Q: What surface does the binder cover on this target, a bacterial RiboL-PSP-HEPN domain-containing protein?

A: The binder, an antibody Fv, covers a mostly helical patch and adjoining loops, mixing aromatic, polar and acidic side chains. The binding effects described here come from predictions based on computed structures, not from measurements.

Q: Here is the target sequence: MDLNEKSETFKDGLRELEAMVGKTELAVIGGAETTPLITNNVNFYTKSFLISACAHLEMCIKEIVFEIAKDIDARLSSAAIPSSVIEWRLGQKKKSDSSLISKKLLSINMTKKEVDDLVSGNVYRTKEALALVGIELAAEKVQWELWKDSIQAIVTRRNNIVHHNDDASDLSLGDIRSYIKSIINYIDFVINACHFQHDIGLPTSNVPVA

And here is the starting design: VH: DVQLQESGPSLVKPSQTLSLTCSVTGDSEYRSSTSWIRKFPGNRLEYMGYVRRFGRRHYNPSLKSRISITRDTSKNQYYLDLNSVTTEDTATYYCANFQFDYWGQGTLVTVSA VL: DIVLTQSPATLSVTPGNSVSLSCRASQSVGQYLHWYQQKSHESPRLLIKYEDNLDSGIPSRFRGRGRGTRFRLSINSVETEDFGMYFCQQMYGRNITFGGGTKLEIK

Here is the predicted structure of the unmutated complex.
Amino acid sequence: MDLNEKSETFKDGLRELEAMVGKTELAVIGGAETTPLITNNVNFYTKSFLISACAHLEMCIKEIVFEIAKDIDARLSSAAIPSSVIEWRLGQKKKSDSSLISKKLLSINMTKKEVDDLVSGNVYRTKEALALVGIELAAEKVQWELWKDSIQAIVTRRNNIVHHNDDASDLSLGDIRSYIKSIINYIDFVINACHFQHDIGLPTSNVPVA
Amino acid sequence: DVQLQESGPSLVKPSQTLSLTCSVTGDSEYRSSTSWIRKFPGNRLEYMGYVRRFGRRHYNPSLKSRISITRDTSKNQYYLDLNSVTTEDTATYYCANFQFDYWGQGTLVTVSA
Amino acid sequence: DIVLTQSPATLSVTPGNSVSLSCRASQSVGQYLHWYQQKSHESPRLLIKYEDNLDSGIPSRFRGRGRGTRFRLSINSVETEDFGMYFCQQMYGRNITFGGGTKLEIK
């Protein structure tokens, strides 16, 4: 599975959303008489667009974490590592079900539900979830510092709108377009970090003798 | 800061294996990732492959059947092996860190009978 | 693979004049487009990373900009030390690729 292919669906959705925001903006500016539903309800559309943008972000991050976990499981299956050896090395001496443990190979078996519980749009939750699967976002120092505060602010604003009755009267449709572009760039950053810190997919076996 | 230096033979015969070493100083071995790049006569650059600090590798698909990049973390050394070379593999070979902001001096390797 | 096409192949300029070098990607590379300079007898030198960020110690006469698949490197008031090869590079795709280069030479 190629992370670029998986993520492109979500980025295309964000691009479509940005285009829709742009059309809504034009309707407000150019045609109040012909578009009173939009013109009279700009704040509702602005909030709705922000919520949708953050939902695309969250879904994309969940899919990325899940795909990396699946790739790790495929590699572990290939190596056939007994779970008991790893449990011994890590100091886990609980023998509550040793017959099942001795039969099991090491695996993650991360479910979509478990990913849903780990991941939100919160950039620090994303950082922690990716660290669990071996990706250190902060190691990409320039890009991490570029995006962490701006994306976190966007997600926090969405949370305030949804959970704390924030009326978002200071946000414009232009702001939302800018936020969507930032989210796309942030997704590109996350994908890029994963590509260079984790080799998704096993290569065809042409292993040279060392 | 990081310093990289390539070493190995300057002349290799066709059908043999080209083997080069990249020695890295001034950086933590656990954070280093090393890439190999070559420059052909005519000034074309080609990414060859990389190895990450935990041993994960990627190779340029055009070289995948002939290339091996390995490492010795205890020596801070990275190795390039290119099998079955031809005269078209004549190039200056560079190692660089993963971010390509530190490059070795390069070593010219000529493949000739 | 993501193909980077640089143009022109050679650019002749009188010192003091300004130039612009072009790099076109076969697909969007986001911000992951970098520029390198290579002078005779030297290793490549990183000039600009992430399309428009000058690397430390690079003169401000160098400027990068880009949109989508189209990127440019500008050099304002070319100095004699600027002559050499210029390469763009993408690190968006897993297979890192370089452009074919532009030779900047004295007119």

How do we refer to residues?

A: Numbering is sequential along each chain, rather than following an antibody scheme. Binder residues carry HC for heavy chain or LC for light chain; unlabelled residues belong to the target.

Q: The first design changes R to P at HC position 57, Y to G at LC position 32 and Y to A at LC position 50. What happens?

A: HC R57, in CDR-H2, only grazes D199. LC Y32, in CDR-L1, hydrogen-bonds to Q143 and the F189 backbone and lies against Q143, D188 and N192. LC Y50, in CDR-L2, rests on V142 and Q143. The design underperforms the start in silico and is dropped. Its placement is too uncertain to assign new contacts. Removing the aromatic rings probably costs packing, but the proline could also contribute.

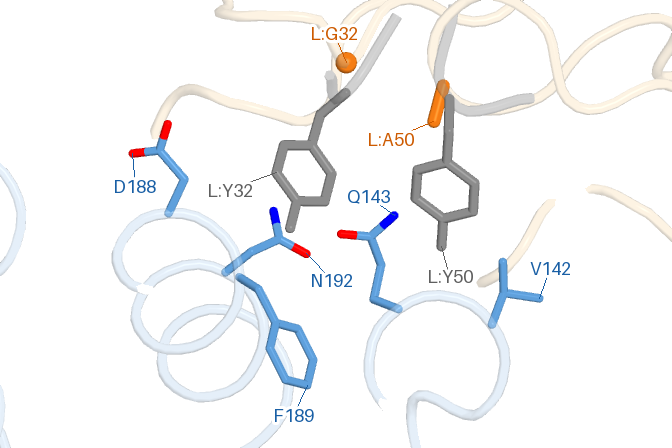
The LC changes Y to G at position 32 and Y to A at position 50 are overlaid on the earlier pose near V142, Q143, D188, F189 and N192, with old side chains gray, new ones orange and target residues blue. Dashes in these pictures mark polar contacts in a single prediction; the text follows the consensus of the predictions, so the two can differ.

Q: What about R to Y at HC position 52, Y to F at LC position 32 and G to L at LC position 93?

A: HC R52, in CDR-H2, bonds to the F196 backbone and leans on Q197. LC Y32 has the contacts just described, and LC G93, in CDR-L3, hardly reaches F196. The modelled interaction gets much stronger, making this the best design so far.

The binder shifts. HC Y52 lies against Q197, LC F32 against D188, F189 and N192, and LC L93 against H195, with its backbone bonding to N192. LC Q31 gains hydrogen bonds to W147 and the N185 backbone, and LC Y50 to E140. Bonds from HC Y50 to the H195 backbone and LC Y92 to K11 disappear. A snugger fit along the helix may explain the gain, though no single change can take the credit.

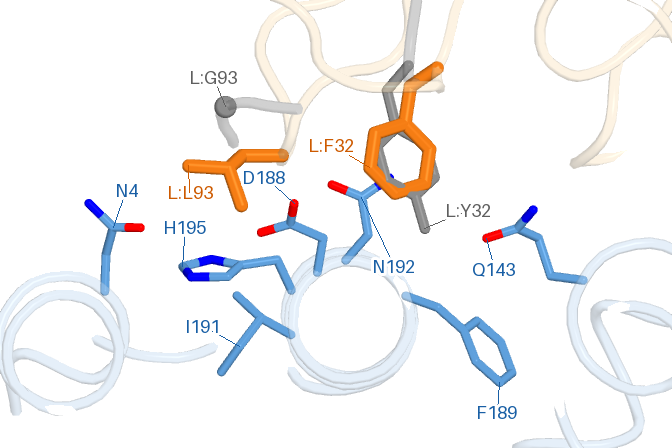
The LC changes Y to F at position 32 and G to L at position 93 appear with target residues including D188, F189, N192 and H195.

Q: And Y to S at HC position 50?

A: This CDR-H2 tyrosine now sits against F196 and hydrogen-bonds to its backbone. With serine, the design underperforms the best design so far in silico, so tyrosine stays. Serine makes no lasting contact, and neighbouring contacts rearrange. It keeps a hydroxyl but seems too short to reach the target.

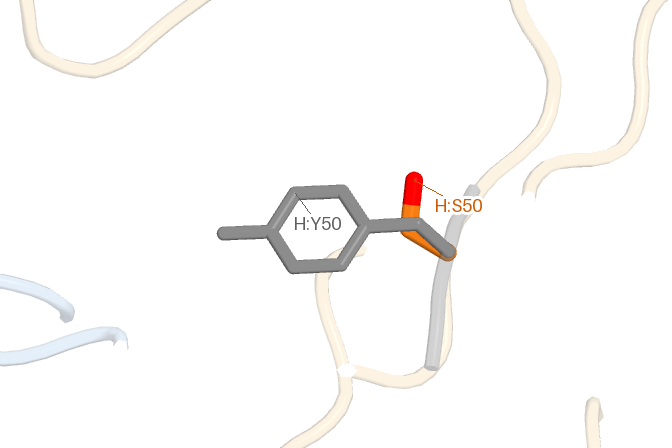
Y to S at HC position 50 is shown with the old binder overlaid on the new pose and no target residue near enough to draw.

Q: How does N to Y at LC position 53 fare?

A: The asparagine, in CDR-L2, touches V142. The modelled interaction is essentially unchanged, and the change is not kept. Tyrosine touches the same valine, so its larger ring apparently finds nothing extra.

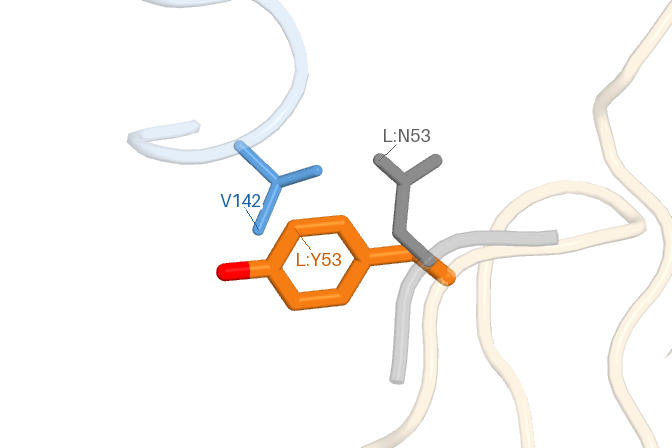
N to Y at LC position 53 is shown beside V142.

Q: What does G to S at LC position 30 do?

A: This CDR-L1 glycine has no consistent target contact. The serine version outperforms the best design so far in silico and replaces it. Serine hydrogen-bonds to D188, while LC Y50 loses its bond to E140. A small hydroxyl donor suits a carboxylate, which likely explains the gain.

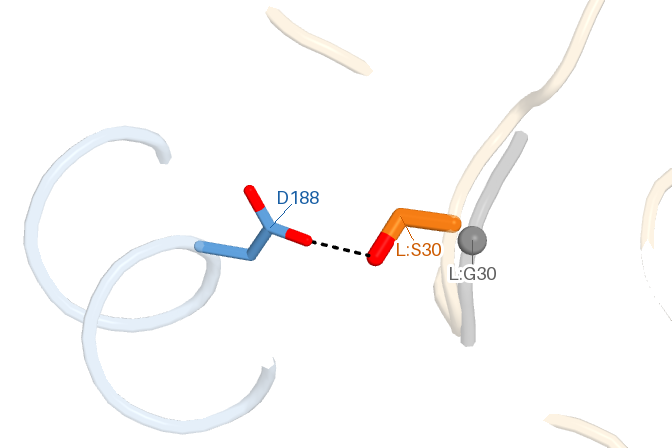
G to S at LC position 30 is shown beside D188.

Q: Suppose we combine F to A at HC position 98, S to Y at LC position 30 and R to K at LC position 94?

A: HC F98, in CDR-H3, presses against F196, and LC S30 bonds to D188. LC R94, in CDR-L3, bonds to the backbones of H195, H198 and I200 and lies along H195, F196 and L202. The modelled interaction gets much weaker, and all three changes are discarded.

Alanine loses touch with the target, tyrosine merely rests on D188, and lysine trades the backbone bonds for a salt bridge with D199. HC Y50 also loses its bond to F196, and LC Q31 its bond to W147. Lysine cannot reproduce arginine's spread of hydrogen-bond donors, which may matter, but the blame cannot be divided.

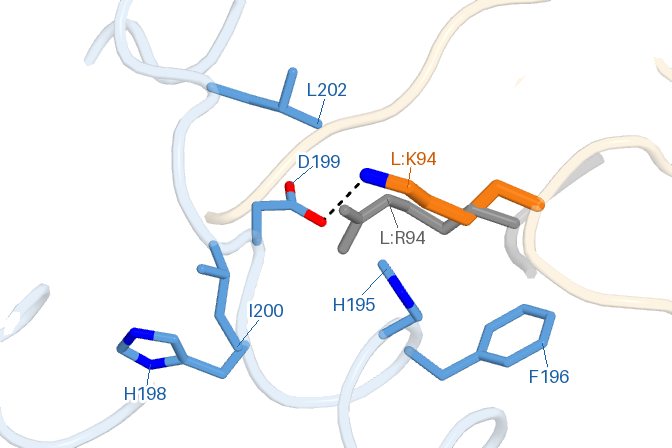
R to K at LC position 94 is shown with H195, F196, H198, D199, I200 and L202.

Q: What comes of R to M at HC position 57?

A: The arginine only brushes D199 and A210. In silico, the design is level with the best design so far, and arginine stays. Methionine settles against P208, a peripheral contact that seems to add little.

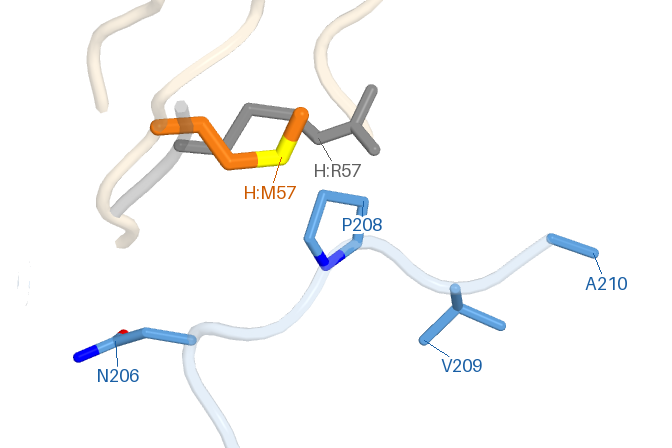
R to M at HC position 57 is shown near N206, P208, V209 and A210.

Q: And R to Y at HC position 57?

A: Starting from the same glancing contacts, the modelled interaction again holds steady, and the change is not adopted. Tyrosine just skims P203 and T204, and LC K49 loses contact with V142. This position appears to tolerate quite different side chains.

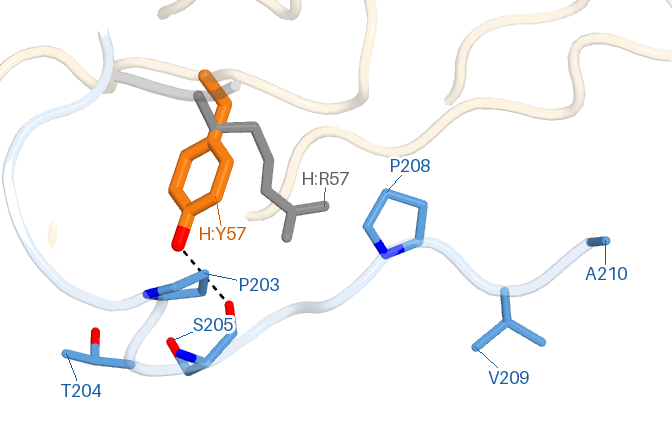
R to Y at HC position 57 is shown near P203, T204, S205, P208, V209 and A210.

Q: What about Y to I at HC position 50?

A: The tyrosine supplies packing and a hydrogen bond at F196. With isoleucine the modelled interaction gets weaker, so tyrosine remains. Isoleucine has no stable contact, although HC Y52 moves from Q197 onto F196, D199 and L202. Taken with serine, this suggests that neither a hydroxyl nor hydrophobicity is enough without tyrosine's reach.

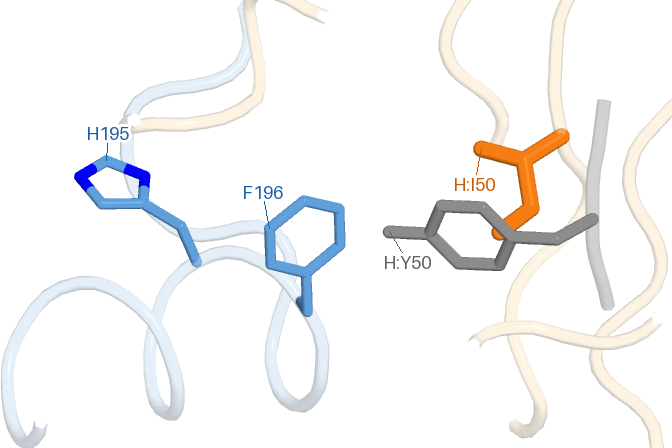
Y to I at HC position 50 is shown with H195 and F196.

Q: How does L to R at LC position 93 turn out?

A: The leucine lies against H195, and its backbone bonds to N192. The design performs about the same in silico, and leucine is retained. Arginine preserves those contacts and adds a salt bridge with E8, hydrogen bonds to N4 and S7, and packing against N4 and I191. It also approaches the positively charged K11. That repulsion, plus the cost of shedding water, may cancel the additions.

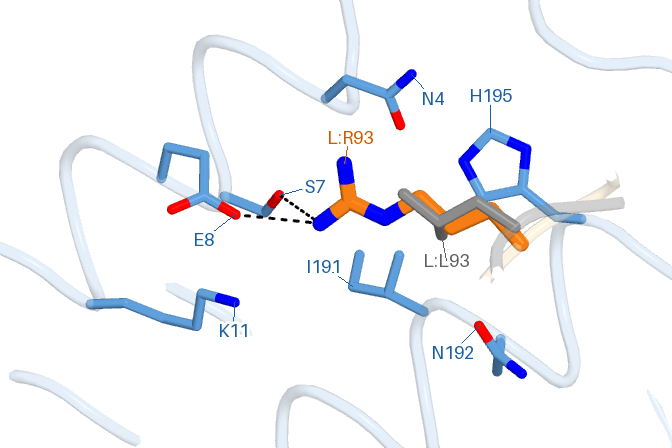
L to R at LC position 93 is shown with N4, S7, E8, K11, I191, N192 and H195.

Q: What happens with F to W at LC position 32?

A: The phenylalanine nestles against D188 and N192. Tryptophan underperforms by a wide margin in silico and is set aside. It touches Q143, F189 and N192 but leaves D188. The larger ring may fit poorly against the helix, though the contacts alone do not explain so large a drop.

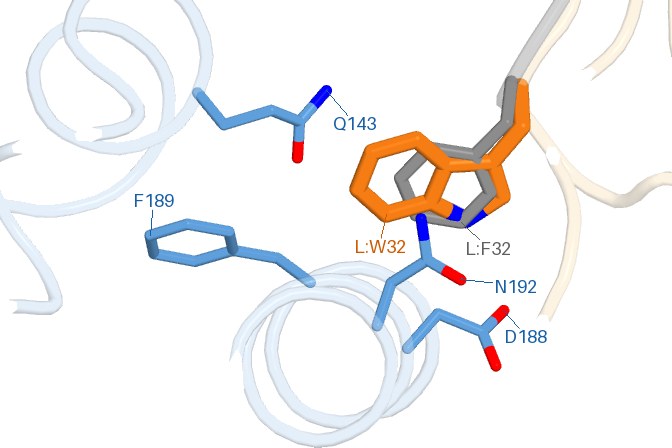
F to W at LC position 32 is shown with Q143, D188, F189 and N192.

Q: And M to I at LC position 91?

A: This CDR-L3 methionine touches F196, and its backbone bonds to N192. There is no clear change in the modelled interaction, so methionine stays. Isoleucine keeps both contacts, while LC K49 slips off V142. Either hydrophobic side chain seems to serve.

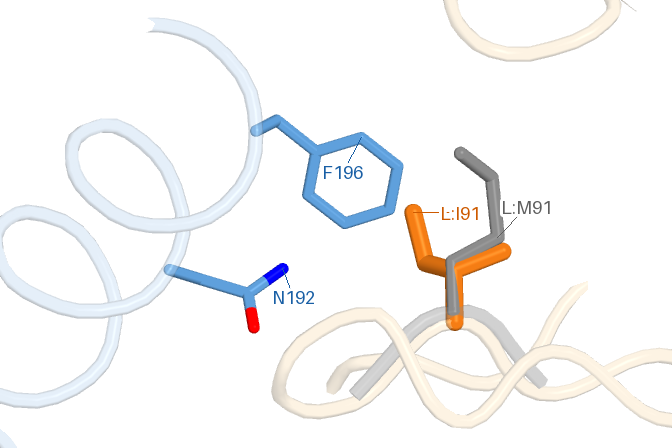
M to I at LC position 91 is shown with N192 and F196.

Q: What if we change Y back to R at HC position 52?

A: The tyrosine rests on Q197 and hydrogen-bonds to it. The reversal matches the best design so far in silico and is not kept. Arginine forms a salt bridge with E140 and bonds to the F196 backbone, while HC Y50 loses its own bond there. This apparently even trade suggests that the earlier large gain owes more to the LC changes at positions 32 and 93.

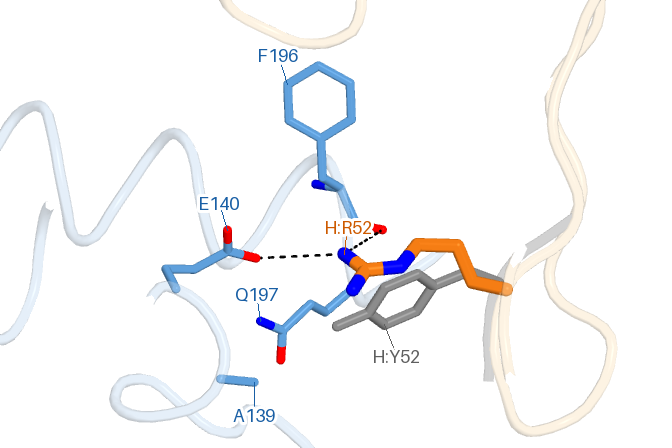
Y to R at HC position 52 is shown with A139, E140, F196 and Q197.

Q: What does F to N at HC position 54 do?

A: This CDR-H2 phenylalanine makes no persistent target contact. The modelled interaction gets stronger, and the change is kept. Asparagine hydrogen-bonds to the Q197 backbone and HC Y52 gains a bond to E140, although LC I96 leaves F196. A compact amide probably suits this exposed backbone better than an idle ring does.

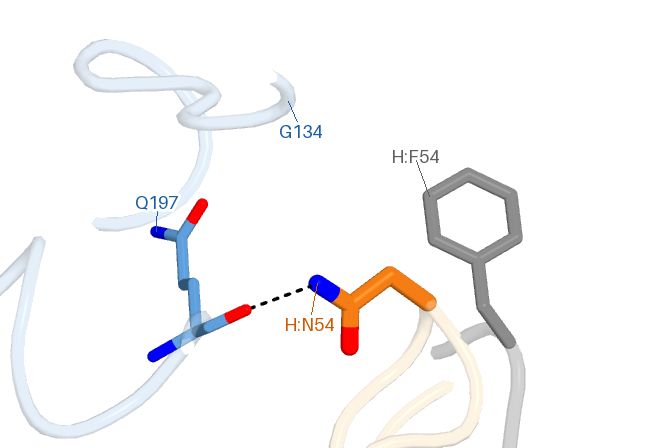
F to N at HC position 54 is shown with G134 and Q197.

Q: Which design is best overall?

A: That last one, which far outperforms the start in silico and has a confidently predicted interface. It carries the new residues HC Y52, HC N54, LC S30, LC F32 and LC L93.

Its sequence is: VH: DVQLQESGPSLVKPSQTLSLTCSVTGDSEYRSSTSWIRKFPGNRLEYMGYVYRNGRRHYNPSLKSRISITRDTSKNQYYLDLNSVTTEDTATYYCANFQFDYWGQGTLVTVSA VL: DIVLTQSPATLSVTPGNSVSLSCRASQSVSQFLHWYQQKSHESPRLLIKYEDNLDSGIPSRFRGRGRGTRFRLSINSVETEDFGMYFCQQMYLRNITFGGGTKLEIK

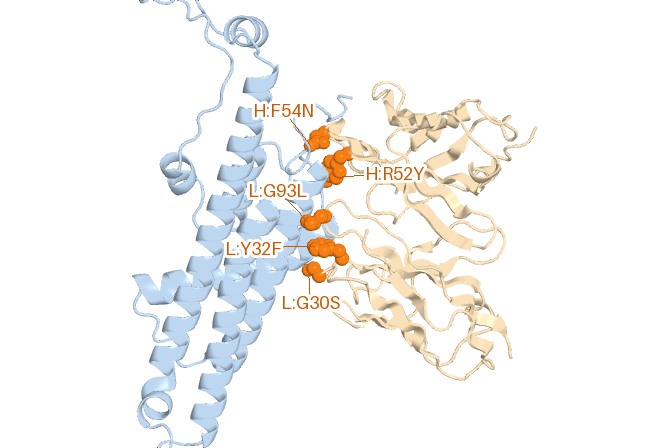
The whole final complex is shown with the target pale blue, the binder pale orange and side chains that differ from the start as orange spheres.

Q: So what does this target want from a binder?

A: The predictions favor close packing along the helix from D188 to Q197, with hydrogen bonds to exposed backbone. That means tyrosine at HC 50 against F196, phenylalanine at LC 32 against D188 and N192, a small hydroxyl at LC 30 for D188, and an amide at HC 54 for the Q197 backbone. They also support keeping HC F98 on F196, LC R94 along the backbone from H195 to I200, and LC Y50 on V142 and Q143, though these are only ever changed in combinations.

HC 52 accepts tyrosine or arginine, LC 91 methionine or isoleucine, and LC 93 leucine or arginine, while the swaps at HC 57 and LC 53 matter little. The predictions argue against shortening HC 50, enlarging LC 32 to tryptophan, stripping several aromatic contacts at once, or assuming that an added salt bridge will help.